Researcher: The target is a polymerase beta nucleotidyltransferase domain-containing protein from a Candidatus Lokiarchaeota archaeon: MVDSKGLRSLNDIINQIKEDFSFISENPNILGVFLYGSTIYRAHHHRSDIDVCVVTKYKKLVKAYNYIMENLNRNIHEYDIRFFKGLPLKIQGEIMENGVLVVSKNKYELYEYLFPYRKKYEDWKFKITYCM

The starting binder is an antibody Fv: VH: EVQLVESGGDLVKPGGSLKLSCAASGFTVGDYNISWVRQTPDKRLEWVATIIYTIDVSYYPDSVKGRFTISRDNAKNTLYLQMSSLKSEDSAMYYCARNYWRQYHGLGYWGQGTLVTVSA VL: DIVMTQSPSSLTVTAGEKVTMSCTSSQSLSLRRSGNSRLTWYQQKPGQPPKVLIYWGTTRESGVPDRFTGSGSGTDFTLTISSVQAEDLAVYYCQNNKPFSITFGGGTKLELK

The predicted pose of the binder on its target:
């Protein structure tokens, strides 16, 4: 819910995402939904985008896109929905390190899927640290 | 303030080519779905291309598929429509339009249009 | 492609009258998990680009007067203006906004006597 100044708590935003994306439990190819970006660290304006990342094992992102667009109908104007595989490595790393996992039917499968990306990110971080 | 400014409309012969530009300000072209829509002299609206930012894929109706290509240059914050094999029925005012929201919803922001006339 | 058919092609009415115009689609525009539809209504005044009036078939866009009402679902949709004002003179378009299959209706022109 929005307070009198148009601000919402992080918990309110998380609960909204849980409700709005609950349908993903019906599709085994959608592994999870993360909240990420600046929303994690401050109260969110109603007109500001809520950055969410969908993790999917579909090889073609158009299949995940169609599934999300067919099923997501609440508060869609508030979301900037991205797909994990299509994001730059640095952003993937930010999601894995600091993102809030909001919806996932099978966390084990999700983290197994993310593992190679985490390794790639850690290798990249090591290179930029030790090449100084 | 969101603004879209089309340019590049011209008089061309059938079979010719033309490239339209849409300069955007007030938003980043890579963060929204953006479309080209044309309005024919009889005031009919016809969608001709969309680029979907979240998956970086472009779509076209059968009437222009293979002849028109939508593209973008994020560094210039500009959208393009490359048109080839132009026909008289392609004559129209061409609008660049952005979805009001990032997902779904209709085309909330439109430019002024650029006129394309295809005649012998 | 999804065909959108609007009727009538034009209406001539007196200020203050109630008007109704229809839009049908060749395929259902229903969203799977709601009563909403992938249907947008536009108003286009002379010399201006189209403006969104109604989205999801029935939801009024912010700033649009209460006299505009979208109704219907599935394949059959209606735009109603409860009491026409002079400023409502325009062409009204419906649009299916399903991904990859965007199409517009032919428009309904609203004129005052």
């Amino acid at each position: 819910m929005v307070d009198s100044k148009g601000l919402r708590s992080l918990n309110d935003i998380i609960n909204q995402i849980k409700e709005d994306f609950s349908f993903i439990s019906e599709n085994p190819n959608i592994l999870g939904v993360f909240l990420y970006g600046s929303t994690i660290y401050r109260a969110h304006h109603h007109r500001s985008d809520i950055d969410v990342c969908v993790v999917t094992k579909y090889k073609k992102l158009v299949k995940a896109y169609n599934y999300i667009m067919e099923n997501l109908n609440r508060n869609i104007h508030e979301y900037d929905i991205r797909f994990f595989k299509g994001l730059p490595l640095k952003i993937q790393g930010e999601i894995m390190e600091n993102g809030v996992l909001v919806v996932s039917k099978n966390k084990y499968e999700l983290y197994e899927y993310l593992f190679p990306y985490r390794k790639k990110y850690e290798d990249w971080k090591f290179k930029i640290t030790y090449c100084m | 303030e969101v603004q879209l400014v089309e340019s590049g409309g011209d008089l061309v012969k059938p079979g010719g080519s033309l490239k339209l530009s849409c300069a955007a300000s007030g938003f980043t072209v890579g963060d929204y779905n953006i479309s080209w829509v044309r309005q024919t002299p009889d005031k009919r609206l016809e969608w001709v291309a969309t680029i979907i930012y979240t998956i970086d894929v472009s779509y076209y109706p059968d009437s222009v598929k293979g002849r028109f290509t939508i593209s973008r240059d994020n560094a210039k914050n500009t959208l393009y429509l490359q048109m080839s094999s132009l026909k008289s029925e392609d004559s129209a005012m061409y609008y660049c339009a952005r979805n009001y929201w990032r997902q779904y919803h209709g085309l909330g922001y439109w430019g002024q249009g650029t006129l394309v006339t295809v005649s012998a | 492609d999804i065909v959108m058919t609007q009727s009538p092609s034009s209406l001539t009415v007196t200020a203050g009258e109630k008007v109704t115009m229809s839009c049908t689609s060749s395929q259902s525009l229903s969203l799977r998990r709601s009563g909403n539809s992938r249907l947008t209504w536009y108003q286009q005044k002379p010399g201006q680009p189209p403006k969104v009036l109604i989205y999801w078939g029935t939801t009024r866009e912010s700033g649009v007067p209460d006299r505009f009402t979208g109704s219907g679902s599935g394949t059959d949709f209606t735009l109603t203006i409860s009491s026409v004002q002079a400023e409502d003179l325009a062409v009204y378009y419906c649009q299916n906004n399903k991904p990859f299959s965007i199409t517009f209706g032919g428009g309904t022109k609203l004129e005052l006597k």

Where do they meet?

Modeller: The heavy chain (HC) covers a hydrophobic patch around target Y65, M69, I76 and F83 and reaches the charged D49, D80 and R82. The light chain (LC) shares that patch and brings arginines to target E26 and E70. Binder residues always carry HC or LC here, the rest are the target's, and numbering is sequential along each chain. All structures and outcomes are computed predictions, not assay results.

Researcher: The first candidate pairs HC N33W with LC R33V. The asparagine hydrogen-bonds to Y65, while the arginine contacts F23 and N71 and salt-bridges E26. Does the pair compromise binding relative to the start?

Modeller: Yes, predicted binding suffers badly, and the starting design remains the incumbent. No reliable pose emerges, so the new contacts are unknown. Crowding near Y65 or the removed charge could be responsible.

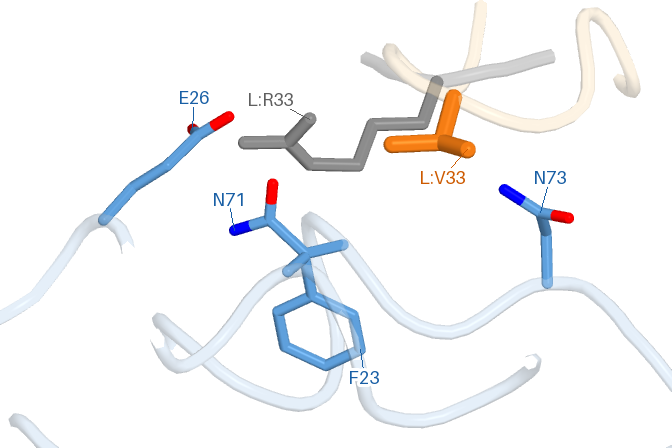
LC R33V is overlaid on the earlier pose near F23, E26 and N71, with the old side chain gray, the new one orange and target residues blue. Each close-up shows one of several predicted models, with close polar atoms joined by dashes; some don't hold up in repeat predictions, and the text doesn't count them.

Researcher: HC Q103 lies against M69, I76 and I81. Is HC Q103M likely to hurt the interaction?

Modeller: No, the predicted interaction stays about the same, and the incumbent stands. Methionine keeps those contacts and adds Y65, while HC H105 meets M69. Extra packing here apparently buys little.

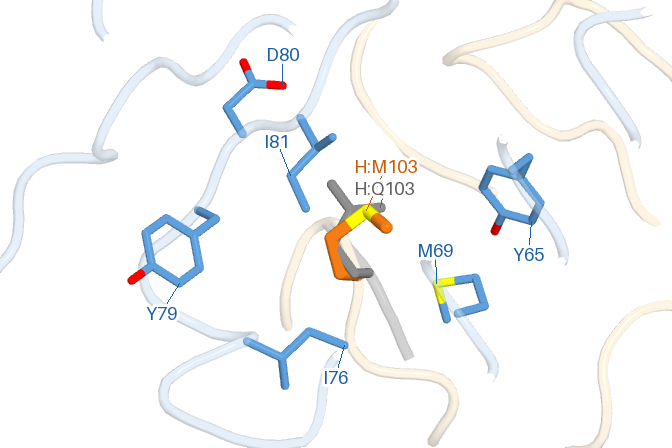
HC Q103M is shown with target Y65, M69, I76 and I81.

Researcher: LC R32 salt-bridges E26 and hydrogen-bonds to N71 and the E70 backbone, and LC W56 rests on I76. Do LC R32I and LC W56L give the target a stronger partner?

Modeller: No, a much weaker one is predicted. Isoleucine keeps the backbone bond and touches E70 but loses E26 and N71, and leucine finds no lasting contact. Either the polar losses or the missing aromatic surface could explain it.

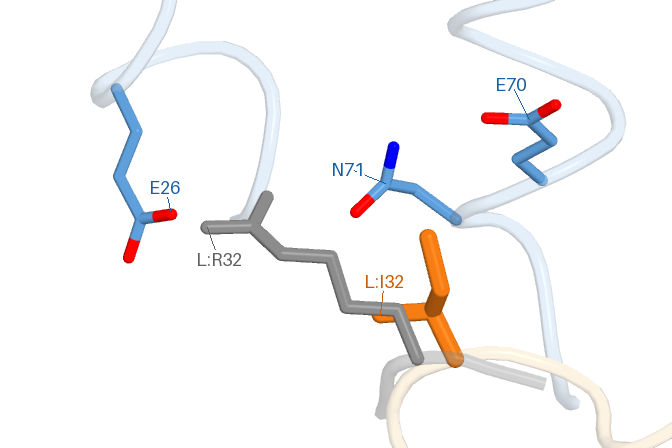
LC R32I is shown with target E26, E70 and N71.

Researcher: HC Y59 only grazes V62, while LC R33 engages F23, E26 and N71. Do HC Y59F and LC R33N improve recognition?

Modeller: No, modelled recognition is essentially unaffected, so neither is kept. Phenylalanine settles against V62. Asparagine gives up the arginine's contacts, but it and LC R32 form backbone hydrogen bonds with N73, which may compensate.

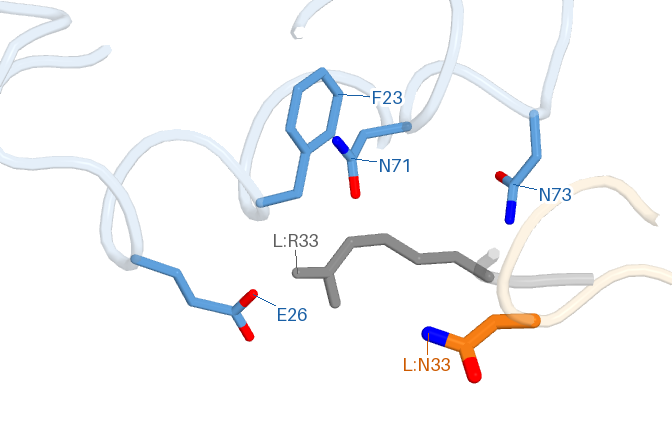
LC R33N appears beside target F23, E26, N71 and N73.

Researcher: Next, HC Y59F, beside V62, comes with HC Y104G, which removes a ring lying on M69 and I76. Does that compromise binding?

Modeller: No, it is a predicted improvement, and both substitutions enter the incumbent. HC F59 still only grazes V62, and glycine has no stable contact. LC L31 gains N73, while LC P99 loses Y65. These contacts don't readily explain the gain, though glycine may let the loop settle more comfortably.

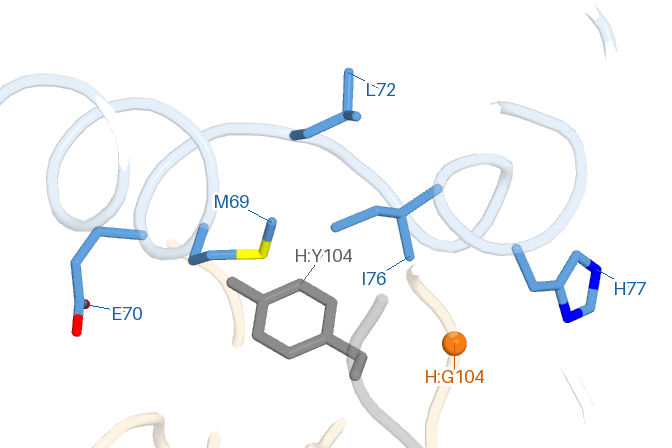
HC Y104G is shown with target M69, L72 and I76.

Researcher: HC I52 touches Y65, and HC T54 touches F83. Are HC I52W and HC T54D likely to hurt the interaction?

Modeller: Yes, they are expected to hurt it severely, and no dependable pose remains. Tryptophan may be too large beside Y65, or aspartate may pay for burying its charge against F83.

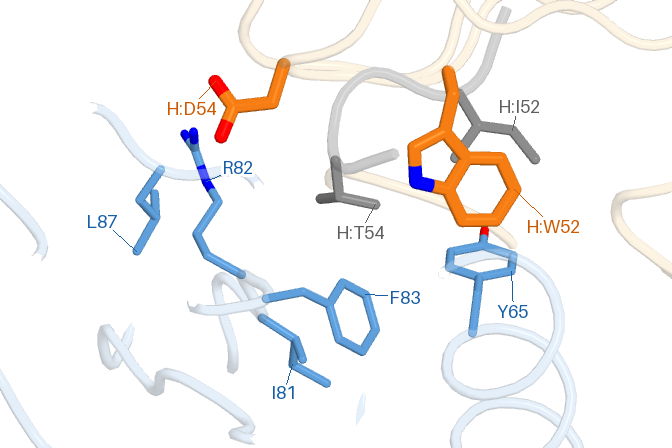
HC I52W and HC T54D are overlaid on the earlier pose near target Y65, R82 and F83.

Researcher: Does HC T54F alone, replacing that threonine against F83, make a stronger partner?

Modeller: No, a far weaker one, by prediction. The ring reaches Y65, R82 and F83, and HC F59 gains V62, so lost contacts are not the explanation. A large side chain may strain the fit here.

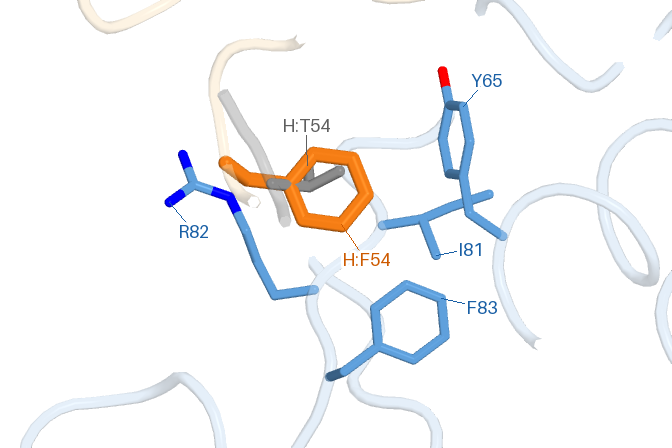
HC T54F is shown with target Y65, R82 and F83.

Researcher: HC W101 leans on H77, and the framework residue LC Y55 has no regular target contact. Do HC W101D and LC Y55Q improve recognition?

Modeller: No, computed recognition worsens. Aspartate still touches H77, HC F59 gains V62 and LC T59 gains R74, but LC N36 loses its hydrogen bond to R74. H77 may prefer an aromatic neighbour, although the framework change could also matter.

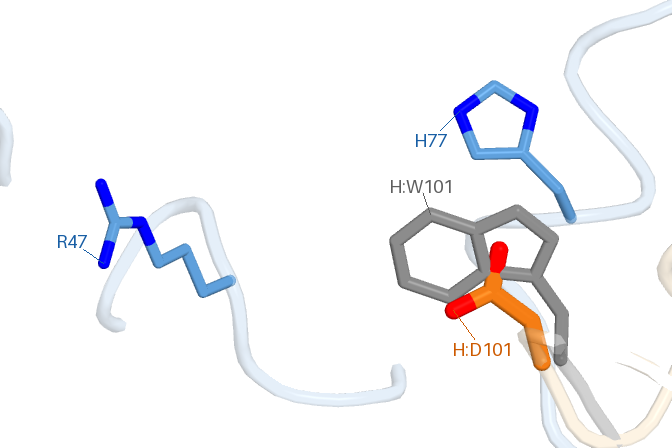
HC W101D appears beside target R47 and H77.

Researcher: HC T54 sits on F83, and LC N36 touches and hydrogen-bonds to R74. Do HC T54P and LC N36D compromise binding?

Modeller: No, predicted binding improves, and this candidate becomes the incumbent. Proline contacts Y65, R82 and F83, aspartate salt-bridges R74, and HC Y53 gains packing against D80. The HC D31 bridge to R82 and the LC W56 contact with I76 disappear, as does the close approach of the like-charged HC R102 and target R82. Charge pairing and compact packing are both plausible causes, and neither is isolated.

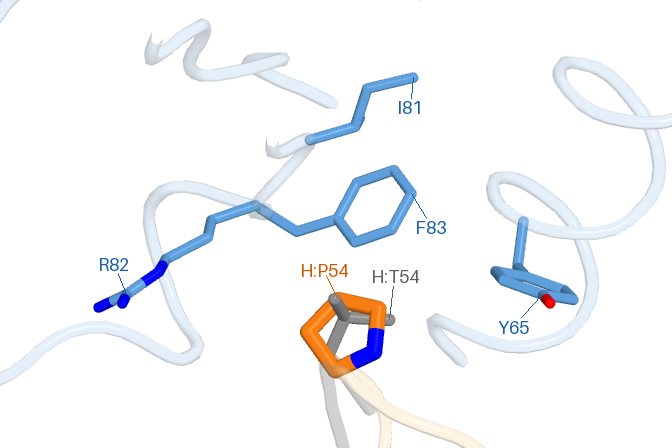
HC T54P is shown with target Y65, R82 and F83.

Researcher: Is HC W101H, replacing the tryptophan against H77, likely to hurt the interaction?

Modeller: No, the modelled interaction is about the same, so tryptophan stays. Histidine keeps H77, suggesting that a smaller ring suffices. Elsewhere, a few contacts shift, including a hydrogen bond gained between HC N33 and Y65.

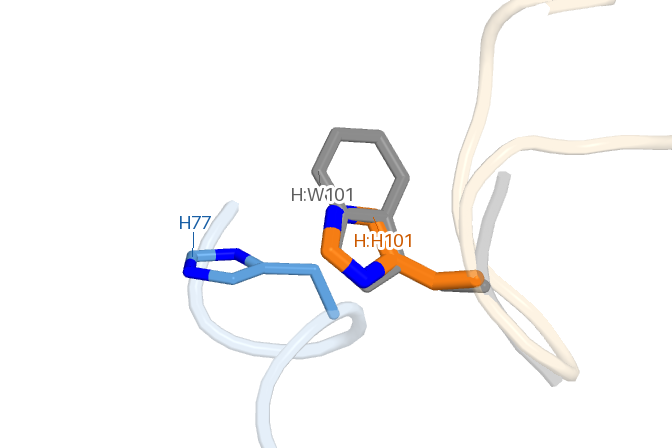
HC W101H appears beside target H77.

Researcher: HC R102 salt-bridges D49 and D80 and lies against the latter. Does HC R102G give the target a stronger partner?

Modeller: No, it is predicted to be far weaker. Glycine holds no contact, and HC Q103 loses its packing on I76 and I81, although HC N33 gains a bond to Y65. As the substitution comes alone, the arginine very likely anchors this loop to the acidic pair.

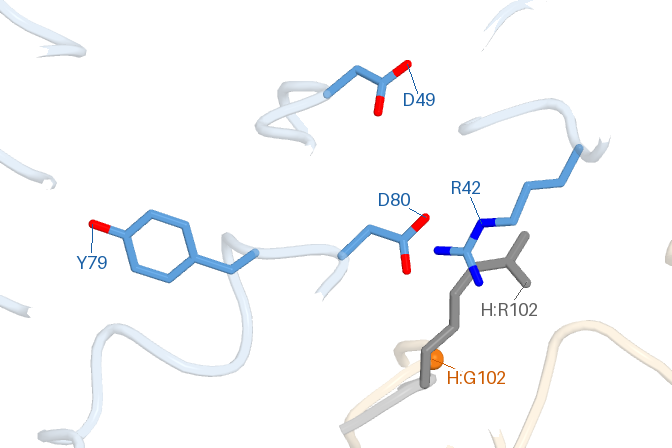
HC R102G is shown with target D49, Y79 and D80.

Researcher: HC P54 contacts Y65, R82 and F83. Does HC P54A improve recognition?

Modeller: Yes, predicted recognition improves, and alanine joins the incumbent. It keeps Y65 and F83, while HC D31 regains R82 and LC W56 regains I76. Against that, HC Q103 lets go of I81, and HC R102 again nears R82. A methyl group probably supplies enough packing without proline's backbone constraint.

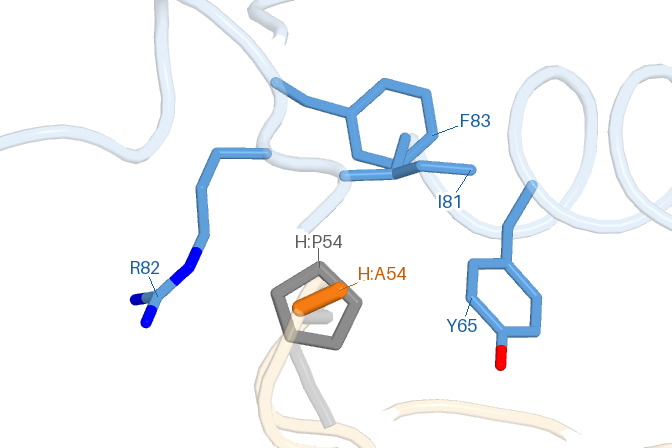
HC P54A is shown with target Y65, R82 and F83.

Researcher: HC G30 just brushes R82, and HC A54 meets Y65 and F83. Do HC G30S and HC A54T compromise binding?

Modeller: Yes, computed binding declines. Serine makes no consistent contact, and threonine keeps F83 but loses Y65. Its branched, polar side chain may fit less well than alanine, though losing the glycine could contribute.

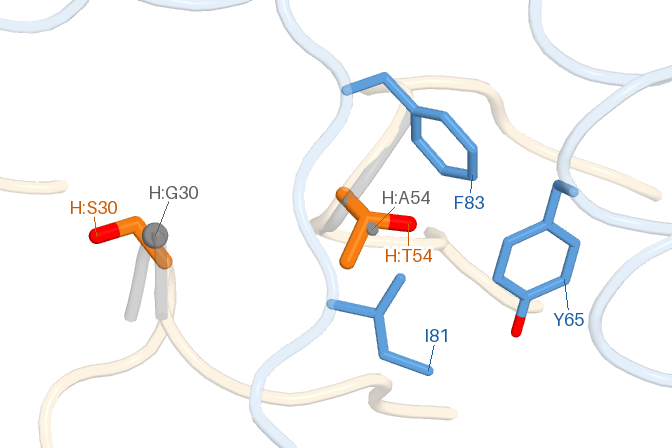
HC A54T and HC G30S appear with target Y65, I81 and F83.

Researcher: HC Q103 now touches M69 and I76, and LC P99 touches Y65 and M69. Are HC Q103N and LC P99V likely to hurt the interaction?

Modeller: No, it is expected to stay about level, and the incumbent holds. Asparagine keeps I76 and trades M69 for a hydrogen bond to the Y79 backbone. Valine preserves proline's contacts, while LC R38 loses its bond to the M69 backbone. The exchanges seem to cancel.

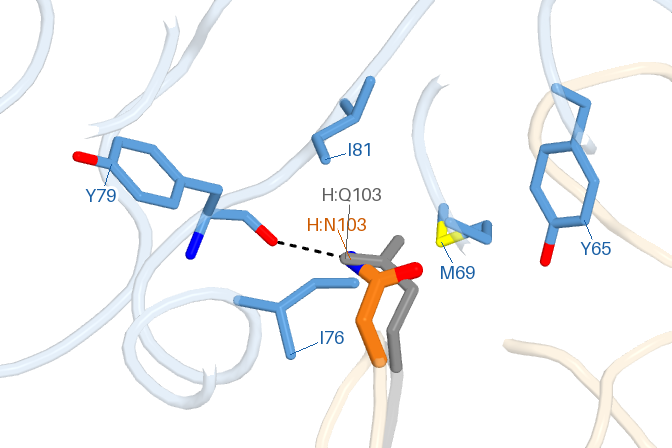
HC Q103N is shown with target M69, I76 and Y79.

Researcher: With HC A54 against Y65 and F83, and LC L31 against N73, do HC A54L and LC L31A make a stronger partner?

Modeller: No, the prediction is a weaker one. HC L54 adds I81 and R82, but HC Y53 loses D80 and R82. LC A31 merely skims E70 and L72, LC W56 picks up N73, and LC R33 loses packing on N71. The added bulk may displace HC Y53, though the light-chain change could share the blame.

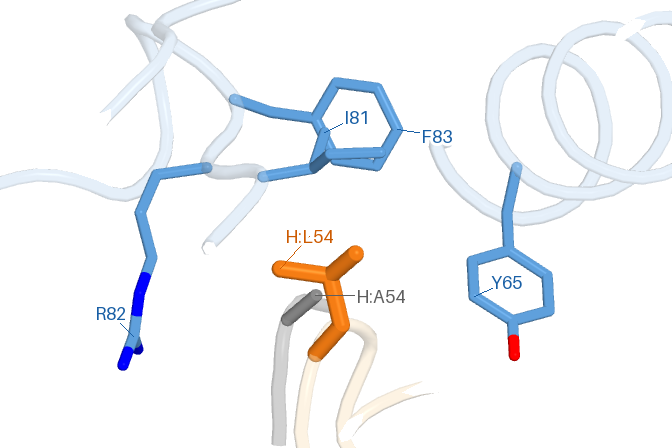
HC A54L is shown with target Y65, I81, R82 and F83.

Researcher: HC W101 rests on H77, and LC D36 touches and salt-bridges R74. Do HC W101Y and LC D36E improve recognition?

Modeller: No, predicted recognition is about unchanged, and neither is adopted. Both positions keep their contacts, though LC W56 loses I76. Retaining a ring and a negative charge appears sufficient.

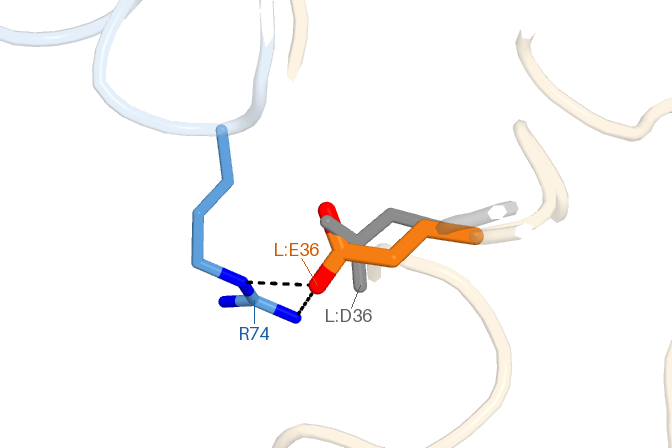
LC D36E appears beside target R74.

Researcher: Which design comes out best overall?

Modeller: The incumbent carrying HC T54A, HC Y59F, HC Y104G and LC N36D, which has a confidently modelled interface and is predicted to bind far better than the start: VH: EVQLVESGGDLVKPGGSLKLSCAASGFTVGDYNISWVRQTPDKRLEWVATIIYAIDVSFYPDSVKGRFTISRDNAKNTLYLQMSSLKSEDSAMYYCARNYWRQGHGLGYWGQGTLVTVSA VL: DIVMTQSPSSLTVTAGEKVTMSCTSSQSLSLRRSGDSRLTWYQQKPGQPPKVLIYWGTTRESGVPDRFTGSGSGTDFTLTISSVQAEDLAVYYCQNNKPFSITFGGGTKLELK

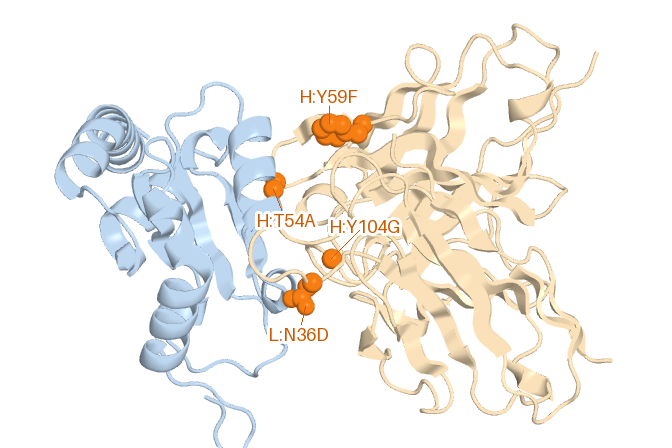
The final complex shows the target in pale blue and the binder in pale orange, with side chains that differ from the start as orange spheres.

Researcher: What does this target want from a binder?

Modeller: Most clearly, the predictions favor arginine at HC 102 for D49 and D80, and a small side chain at HC 54 against Y65 and F83, with alanine the best of those tried. They also favor an acid at LC 36 facing R74, and glycine at HC 104 with phenylalanine at HC 59, although that evidence comes from paired substitutions. Tryptophan, histidine and tyrosine all serve at HC 101 beside H77.

HC I52, HC I55 and LC F100 cover the hydrophobic surface around Y65, while HC Y53 engages D80 and R82, though none is varied alone. HC 103 and LC 99 tolerate some change.

The predictions argue against removing HC R102 or putting bulk at HC 54, even when it adds contacts. Less certainly, they discourage tryptophan at HC 33 or HC 52, aspartate at HC 54 or HC 101, and replacing LC R32 and LC W56 together with aliphatic residues.